Biochemist: The target is a bifunctional (p)ppGpp synthetase/guanosine-3',5'-bis(diphosphate) 3'-pyrophosphohydrolase, possibly just one domain of it, and the binder is a nanobody.

Target sequence: MSTLERAIVVATRAHEGQYDKGGAAYILHPLRVMMQVSTPEQRIVAVLHDVIEDTPLTLSDLAREGFTLKILAALLALSRRDGESYEDFVVRLGCDPLARTVKMADLADNSDLSRIACPGPADLARLARYRQASAYLQALA

Starting nanobody: EVQLVESGGGLVQTGDSLRLSCAASGSNLRYSRTAWFRQAPGKQRELVARVKRGGATVYADFAKVRFTISRDTAKQTVYLQMSSLRPEDTAVYYCAVTEDDDEYWGQGTQVTVSS

Modelled complex:
């Protein structure tokens, strides 16, 4: 029973009480990323993409919700491994077309300076890395 | 720049407890993933425990019962409470923080558990 509506419910419950650096409810980020992609599979992956990294839920929990192996594989690809460099992470997830599409939307949302009140040098360095990652992934598509 | 300084390591006996601390500067731990890893001589670095950004904890199988990870976001410190220490826990223990996809590592603190 893997539906977009179910994915939204799961993500919203899992992120409840979390906030971003600007003080907004954290769930708004996955929702914005979801709205930037087009297919139901892409939207399910987008709305769930931070659940494993940021909430008590595991890949097994998501499997029990009835999400397909294709969706679960993309979610796993979007989860950075311990000790994996950011560059290696981007290269690895780029091999999964579903993860790649969602990651490009994720990078676009994370690159929006309007949600950072006082961007400093660390924020600008991070944005440069996100631009590099986005260019790499676009070249694969 | 994010800097991580581990402390609290040392030589202890089998069965002892030890608390490791990792002072993080230049980071906001409320919005970071934090973890302790360990590396024994000649072995690969392995996860001990992690705190996800939302506060949920994950433990390696060997650590589930005997170790507790926590963080104090007001003090910007990550802790690893280790109980019932065994000689196989002898290793260099490393603190790691990932913030906004940037990964930072401390220099490590040695824990040696004698028989």
């Amino acid at each position: 029973m893997s539906t977009l509506e179910r994915a939204i419910v799961v993500a919203t419950r899992a992120h409840e009480g979390q906030y971003d650096k600007g003080g907004a409810a954290y769930i708004l980020h996955p929702l914005r990323v979801m709205m930037q992609v087009s297919t139901p599979e892409q939207r399910i992956v987008a709305v769930l993409h931070d659940v494993i990294e940021d909430t008590p839920l595991t890949l097994s929990d998501l499997a029990r919700e009835g999400f397909t192996l294709k969706i679960l594989a993309a979610l796993l690809a979007l989860s950075r491994r311990d000790g994996e460099s950011y560059e290696d992470f981007v290269v690895r997830l780029g091999c999964d077309p579903l993860a790649r599409t969602v990651k490009m939307a994720d990078l676009a949302d994370n690159s929006d300076l309007s949600r950072i009140a006082c961007p400093g040098p660390a924020d600008l360095a991070r944005l440069a890395r996100y631009r590099q990652a986005s260019a790499y992934l676009q070249a694969l598509a | 720049e994010v800097q991580l300084v581990e402390s609290g390591g040392g030589l202890v006996q089998t069965g002892d407890s030890l608390r490791l601390s990792c002072a993080a500067s230049g980071s906001n731990l409320r919005y970071s993933r934090t973890a302790w890893f360990r590396q024994a001589p000649g072995k690969q670095r392995e996860l001990v425990a992690r705190v996800k950004r939302g506060g949920a904890t994950v433990y390696a199988d060997f650590a589930k019962v005997r170790f507790t990870i926590s963080r104090d976001t007001a003090k910007q410190t990550v802790y690893l409470q280790m109980s019932s220490l065994r000689p196989e826990d002898t290793a260099v223990y490393y603190c790691a923080v990932t913030e906004d996809d940037d990964e930072y590592w401390g220099q490590g603190t040695q824990v040696t558990v004698s028989s």

What does the site look like?

Structural biologist: Numbering each chain sequentially, without an antibody scheme, the target offers acidic E53, D54 and D82, which face the nanobody's R33 in CDR1 and R50, K52 and R53 in CDR2. The target's basic K21, R80, R126 and R129, along with Y86 and Y130, meet an acidic CDR3. All the structures and binding effects we discuss are predicted by computation, not measured.

Biochemist: What does the mutant G54T/E103D do?

Structural biologist: It is predicted to bind worse than the start. In CDR3, D103 gains a salt bridge with target R80. In CDR2, G54's backbone hydrogen bond to the backbone of target D54 disappears, and the threonine rests against target T55 and P56. The nanobody's Y31 and K52 also lose some packing. This pair alone cannot tell us which mutation is responsible.

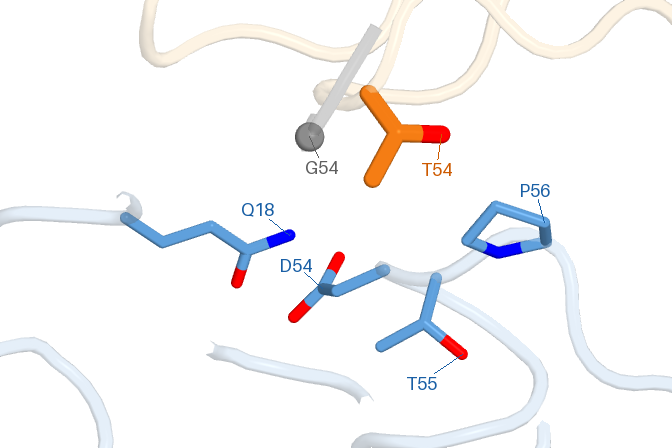
G54T near target Q18, D54, T55 and P56, with the old side chain gray, the new one orange and target residues blue. Throughout, dashed lines are the polar contacts of just the one model drawn; the text goes by what most predictions agree on, which may be fewer bonds.

Biochemist: And E99Y/E103D?

Structural biologist: Computed binding is about unchanged, so the start remains the incumbent. D103 again pairs with target R80, while CDR3 position 99 trades its salt bridge with target K21 for tyrosine packing against that lysine. A gain and a loss may be cancelling.

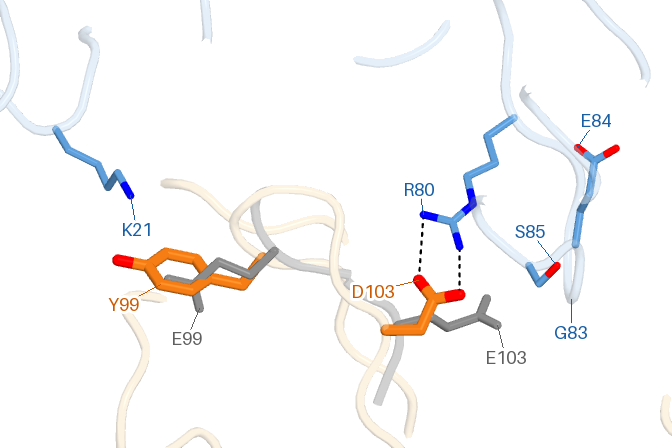
E99Y/E103D with target K21, R80, G83, E84 and S85.

Biochemist: What about D100S?

Structural biologist: That is predicted to impair binding. D100, in CDR3, forms salt bridges with target K21 and R126. Serine still lies against R126 but has no charge to offer. The nanobody's D102 picks up a bridge to R126, apparently without making up the loss.

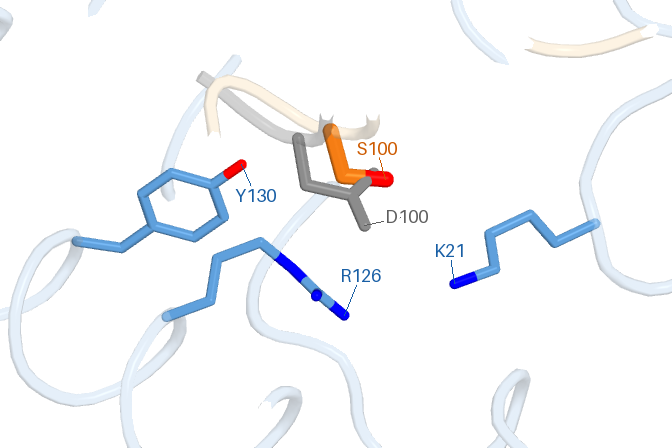
D100S with target K21, R126 and Y130.

Biochemist: What happens with E103D alone?

Structural biologist: Computed binding goes up, and this mutant becomes the incumbent. The glutamate only grazes target R80, G83 and E84, whereas aspartate, a methylene shorter, forms a salt bridge with R80. The charge is the same, so placement probably explains the gain. It also suggests that G54T and E99Y each carry a cost in the earlier pairs.

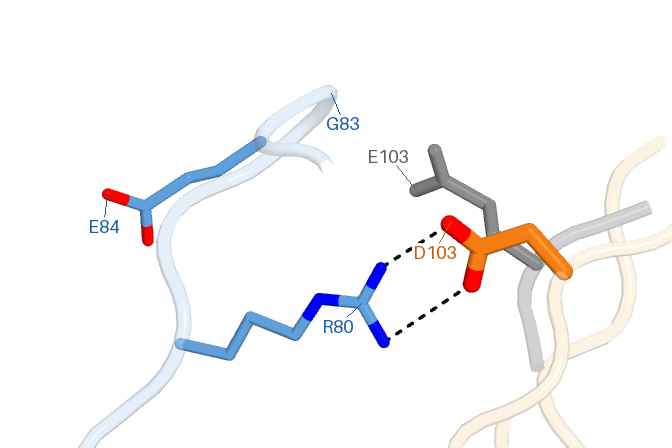
E103D with target R80, G83 and E84.

Biochemist: With D103 in place, how does R33N/R53Y fare?

Structural biologist: It is predicted to bind far worse. The nanobody's R33 loses its salt bridge with target E53, and its R53 the one with target D54. Asparagine hardly reaches those acids, while tyrosine lies against target Q18 and D54 and hydrogen-bonds to the backbone of Y19. Neutral contacts seem a poor substitute for positive charge on this acidic patch.

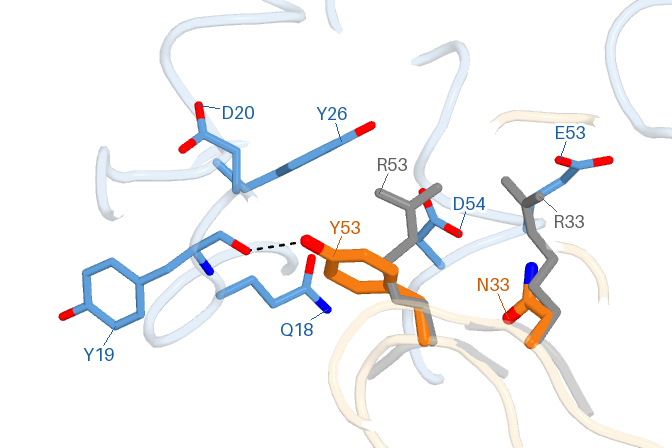
R33N/R53Y with target Q18, Y19, Y26, E53 and D54.

Biochemist: And D100E/D103Y?

Structural biologist: Computed binding goes down sharply. The longer E100 keeps the salt bridge with target R126, but loses the one with K21 and the backbone hydrogen bond to R129. Y103 leans on target R80 without pairing with its charge. Either mutation could account for much of the drop.

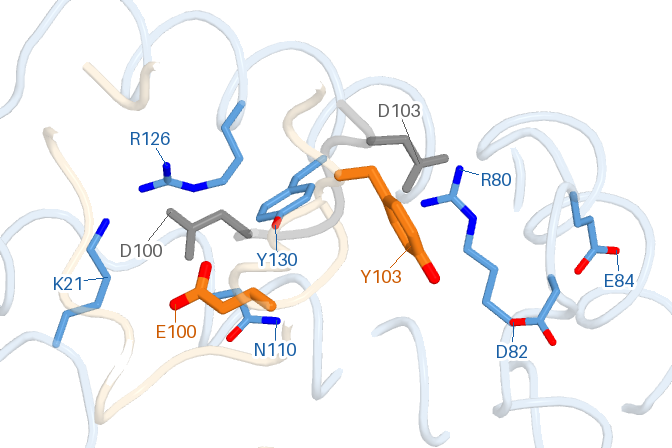
D100E/D103Y with target residues including K21, R80, R126 and Y130.

Biochemist: What does K52R/D100N give?

Structural biologist: The pair is predicted to be very harmful. In CDR2, arginine preserves the lysine's hydrogen bonds to the backbone of target I52 and T55, with some shift in packing. N100 has nearly the shape of aspartate but forms no salt bridge with target K21 or R126. I suspect the lost charge, although K52R may contribute.

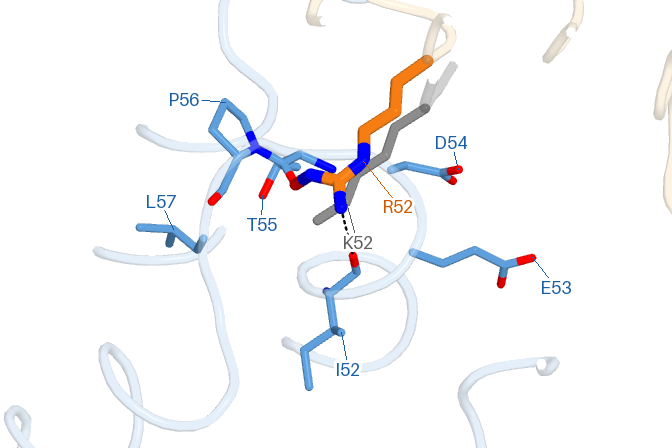
K52R beside the target stretch from I52 to L57.

Biochemist: How about D100T/D101Q?

Structural biologist: This mutant is predicted to bind much worse. T100 gives up the salt bridges and only brushes target N110 and Y130. Q101 still sits against target Y86 and Y130 and keeps its backbone hydrogen bond to R80, but lacks the aspartate's hydrogen bond to Y130. Removing neighbouring acids probably leaves CDR3 less suited to its basic surroundings.

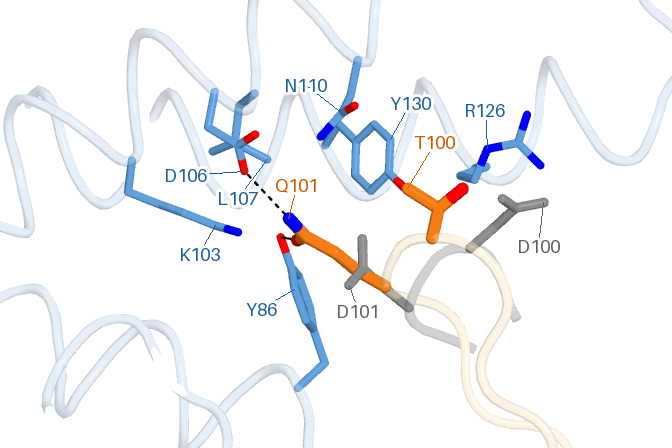
D100T/D101Q with target residues including Y86, N110, R126 and Y130.

Biochemist: And D100Y by itself?

Structural biologist: Computed binding goes down. The ring lies against target K21 and R126, the same residues with which aspartate forms salt bridges. Since small serine and large tyrosine both fall short, the missing charge is a likelier cause than size.

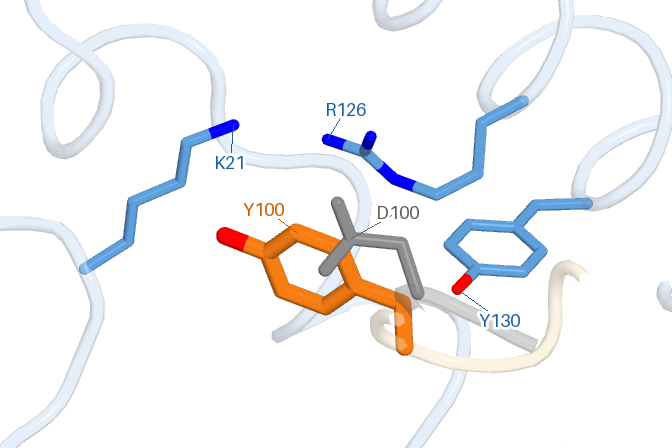
D100Y with target K21, R126 and Y130.

Biochemist: What is the result for R33H/G54H?

Structural biologist: It is predicted to impair binding. H33, shorter than arginine and mostly neutral, loses the salt bridge with target E53. H54 contacts target Q18 and D54, but without glycine's backbone hydrogen bond. The nanobody's K52 also stops packing against target E53.

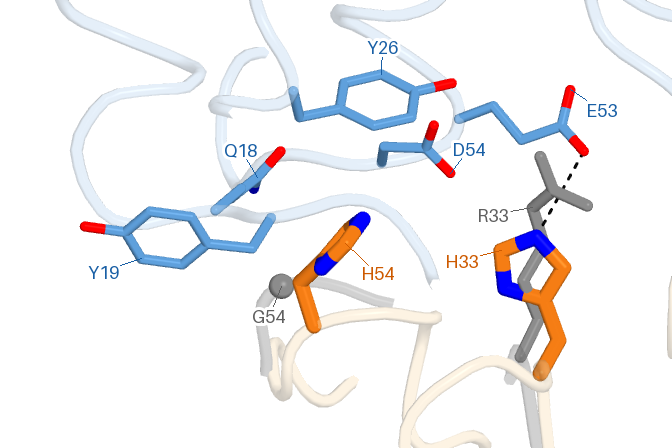
R33H/G54H with target Q18, Y19, Y26, E53 and D54.

Biochemist: And G54N/D103E?

Structural biologist: Computed binding falls a long way. Going back to glutamate undoes the salt bridge with target R80, and N54 exchanges the backbone bond to target D54 for packing against T55 and P56. Glycine may permit a close approach or backbone shape that other residues disfavor, though its share of this loss is not isolated.

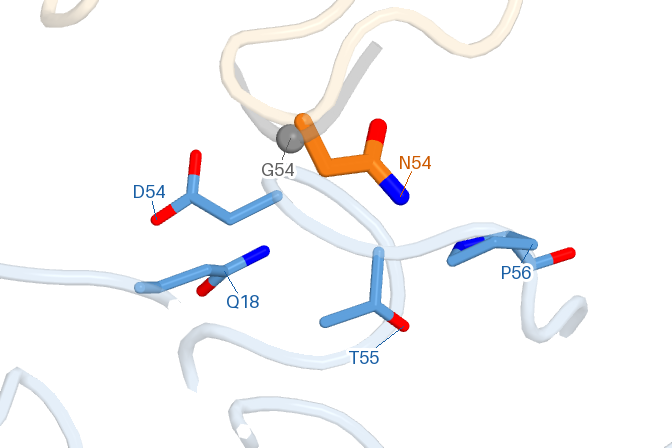
G54N with target Q18, D54, T55 and P56.

Biochemist: What about Y31F/D102A?

Structural biologist: That mutant is predicted to bind better and takes over as the incumbent. In CDR1, Y31 rests on target K21, while F31, without the hydroxyl, rests on D20 as well. In CDR3, A102 gives up a salt bridge with target R129, so that bridge appears dispensable here. The ring may fit better, or thinning a crowded run of acids may help, but neither mutation can take the credit alone.

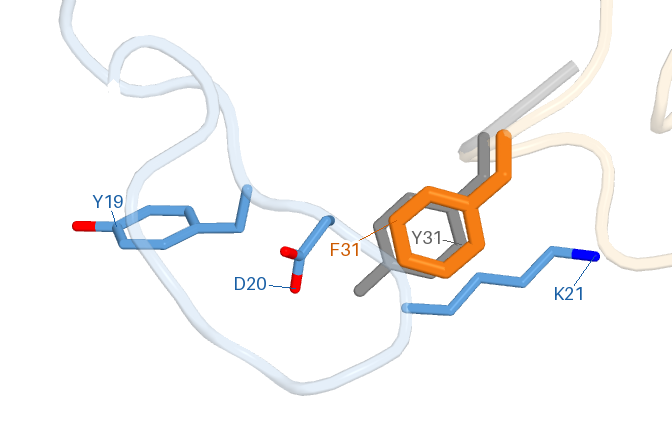
Y31F with target Y19, D20 and K21.

Biochemist: From there, what does D100I/D103E do?

Structural biologist: It is predicted to be severely harmful. It replaces the aspartates that pair with target K21, R126 and R80, which is a plausible cause. The mutant cannot be placed reliably on the target, however, so I cannot describe its new contacts.

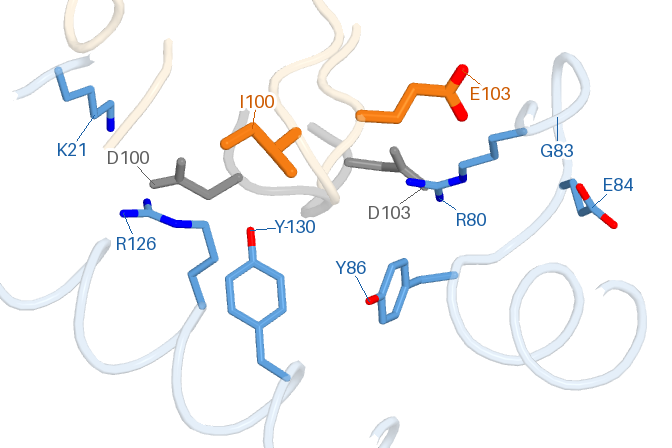
D100I/D103E with target residues including K21, R80, R126 and Y130.

Biochemist: And D101N/D103V?

Structural biologist: Computed binding goes down steeply. N101 retains the aspartate's contacts with target R80, Y86 and Y130, whereas V103 loses its salt bridge and scarcely meets R80. The visible loss is at 103, but neutralizing 101 could also weaken the attraction to this basic region.

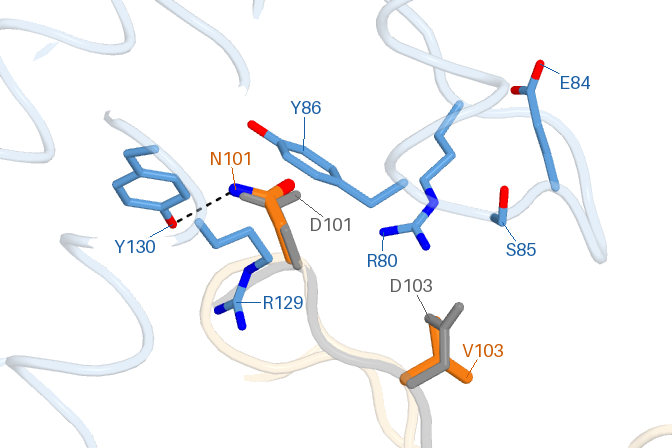
D101N/D103V with target residues including R80, Y86, R129 and Y130.

Biochemist: How does G54A/E99R come out?

Structural biologist: It is predicted to bind far worse. Even with a residue as small as alanine, the backbone hydrogen bond to target D54 is gone. R99 loses the salt bridge with target K21 and finds no lasting partner, perhaps because the lysine now repels it.

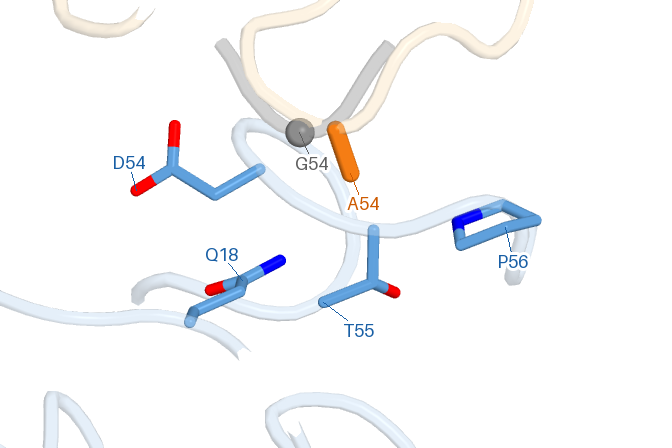
G54A with target Q18, D54, T55 and P56.

Biochemist: What about N28D/R50K?

Structural biologist: The pair is predicted to improve binding, and both mutations join the incumbent. Position 28 in CDR1 has no persistent contact with the target before or after, and K50 keeps the arginine's packing and salt bridge with target D82. The contacts do not explain this gain.

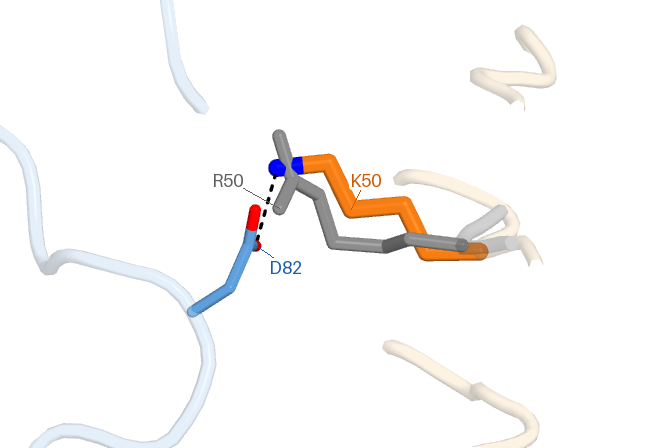
R50K with target D82.

Biochemist: And R33V/G54T?

Structural biologist: Computed binding goes down, so the incumbent stays. Valine removes a positive charge close to target R80, but also the salt bridge with target E53. T54 touches target D54 without the backbone hydrogen bond, and the nanobody's K52, R53 and A56 each lose some packing, suggesting that CDR2 sits less snugly.

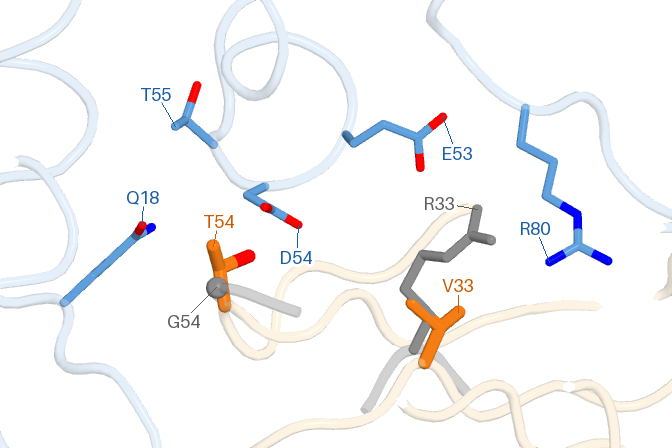
R33V/G54T with target Q18, E53, D54, T55 and R80.

Biochemist: Which design is best overall?

Structural biologist: The one carrying N28D/Y31F/R50K/D102A/E103D. It is predicted to bind far better than the start, and its interface is modelled with confidence.

Its sequence is: EVQLVESGGGLVQTGDSLRLSCAASGSDLRFSRTAWFRQAPGKQRELVAKVKRGGATVYADFAKVRFTISRDTAKQTVYLQMSSLRPEDTAVYYCAVTEDDADYWGQGTQVTVSS

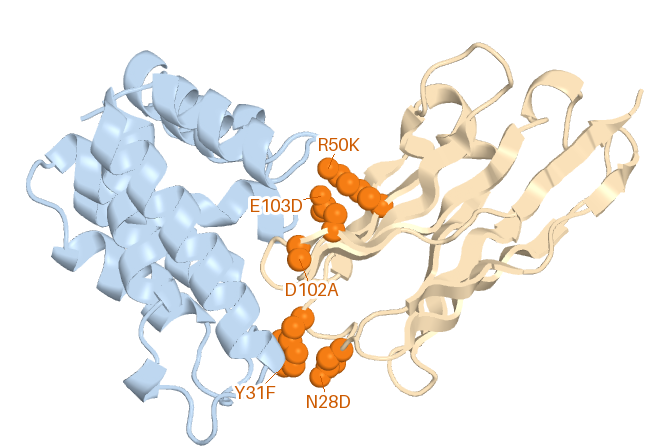
The whole final complex, with the target pale blue, the nanobody pale orange and the side chains that differ from the start as orange spheres.

Biochemist: So what does this target want from a binder?

Structural biologist: The predictions favor well-placed complementary charges. In CDR3, that means aspartate at 100 for target K21 and R126, and aspartate rather than glutamate at 103 for target R80. Single mutations support both choices. The binder's E99 also pairs with target K21, and its D101 sits against target Y86 and Y130.

Facing the acidic patch, the favored design has arginines at 33 and 53, lysine at 52 to hydrogen-bond with the target backbone, and glycine at 54 for the backbone bond to target D54. It also has a positive residue at 50 for target D82 and an aromatic ring at 31 against target D20 and K21. These preferences come from paired mutations, so each is less certain.

Not every salt bridge appears necessary, as the binder's A102 shows. Still, the predictions argue against neutralizing its D100, replacing its D103 with a longer or uncharged residue, removing the charge at 33, 53 or 99, or adding a side chain at 54.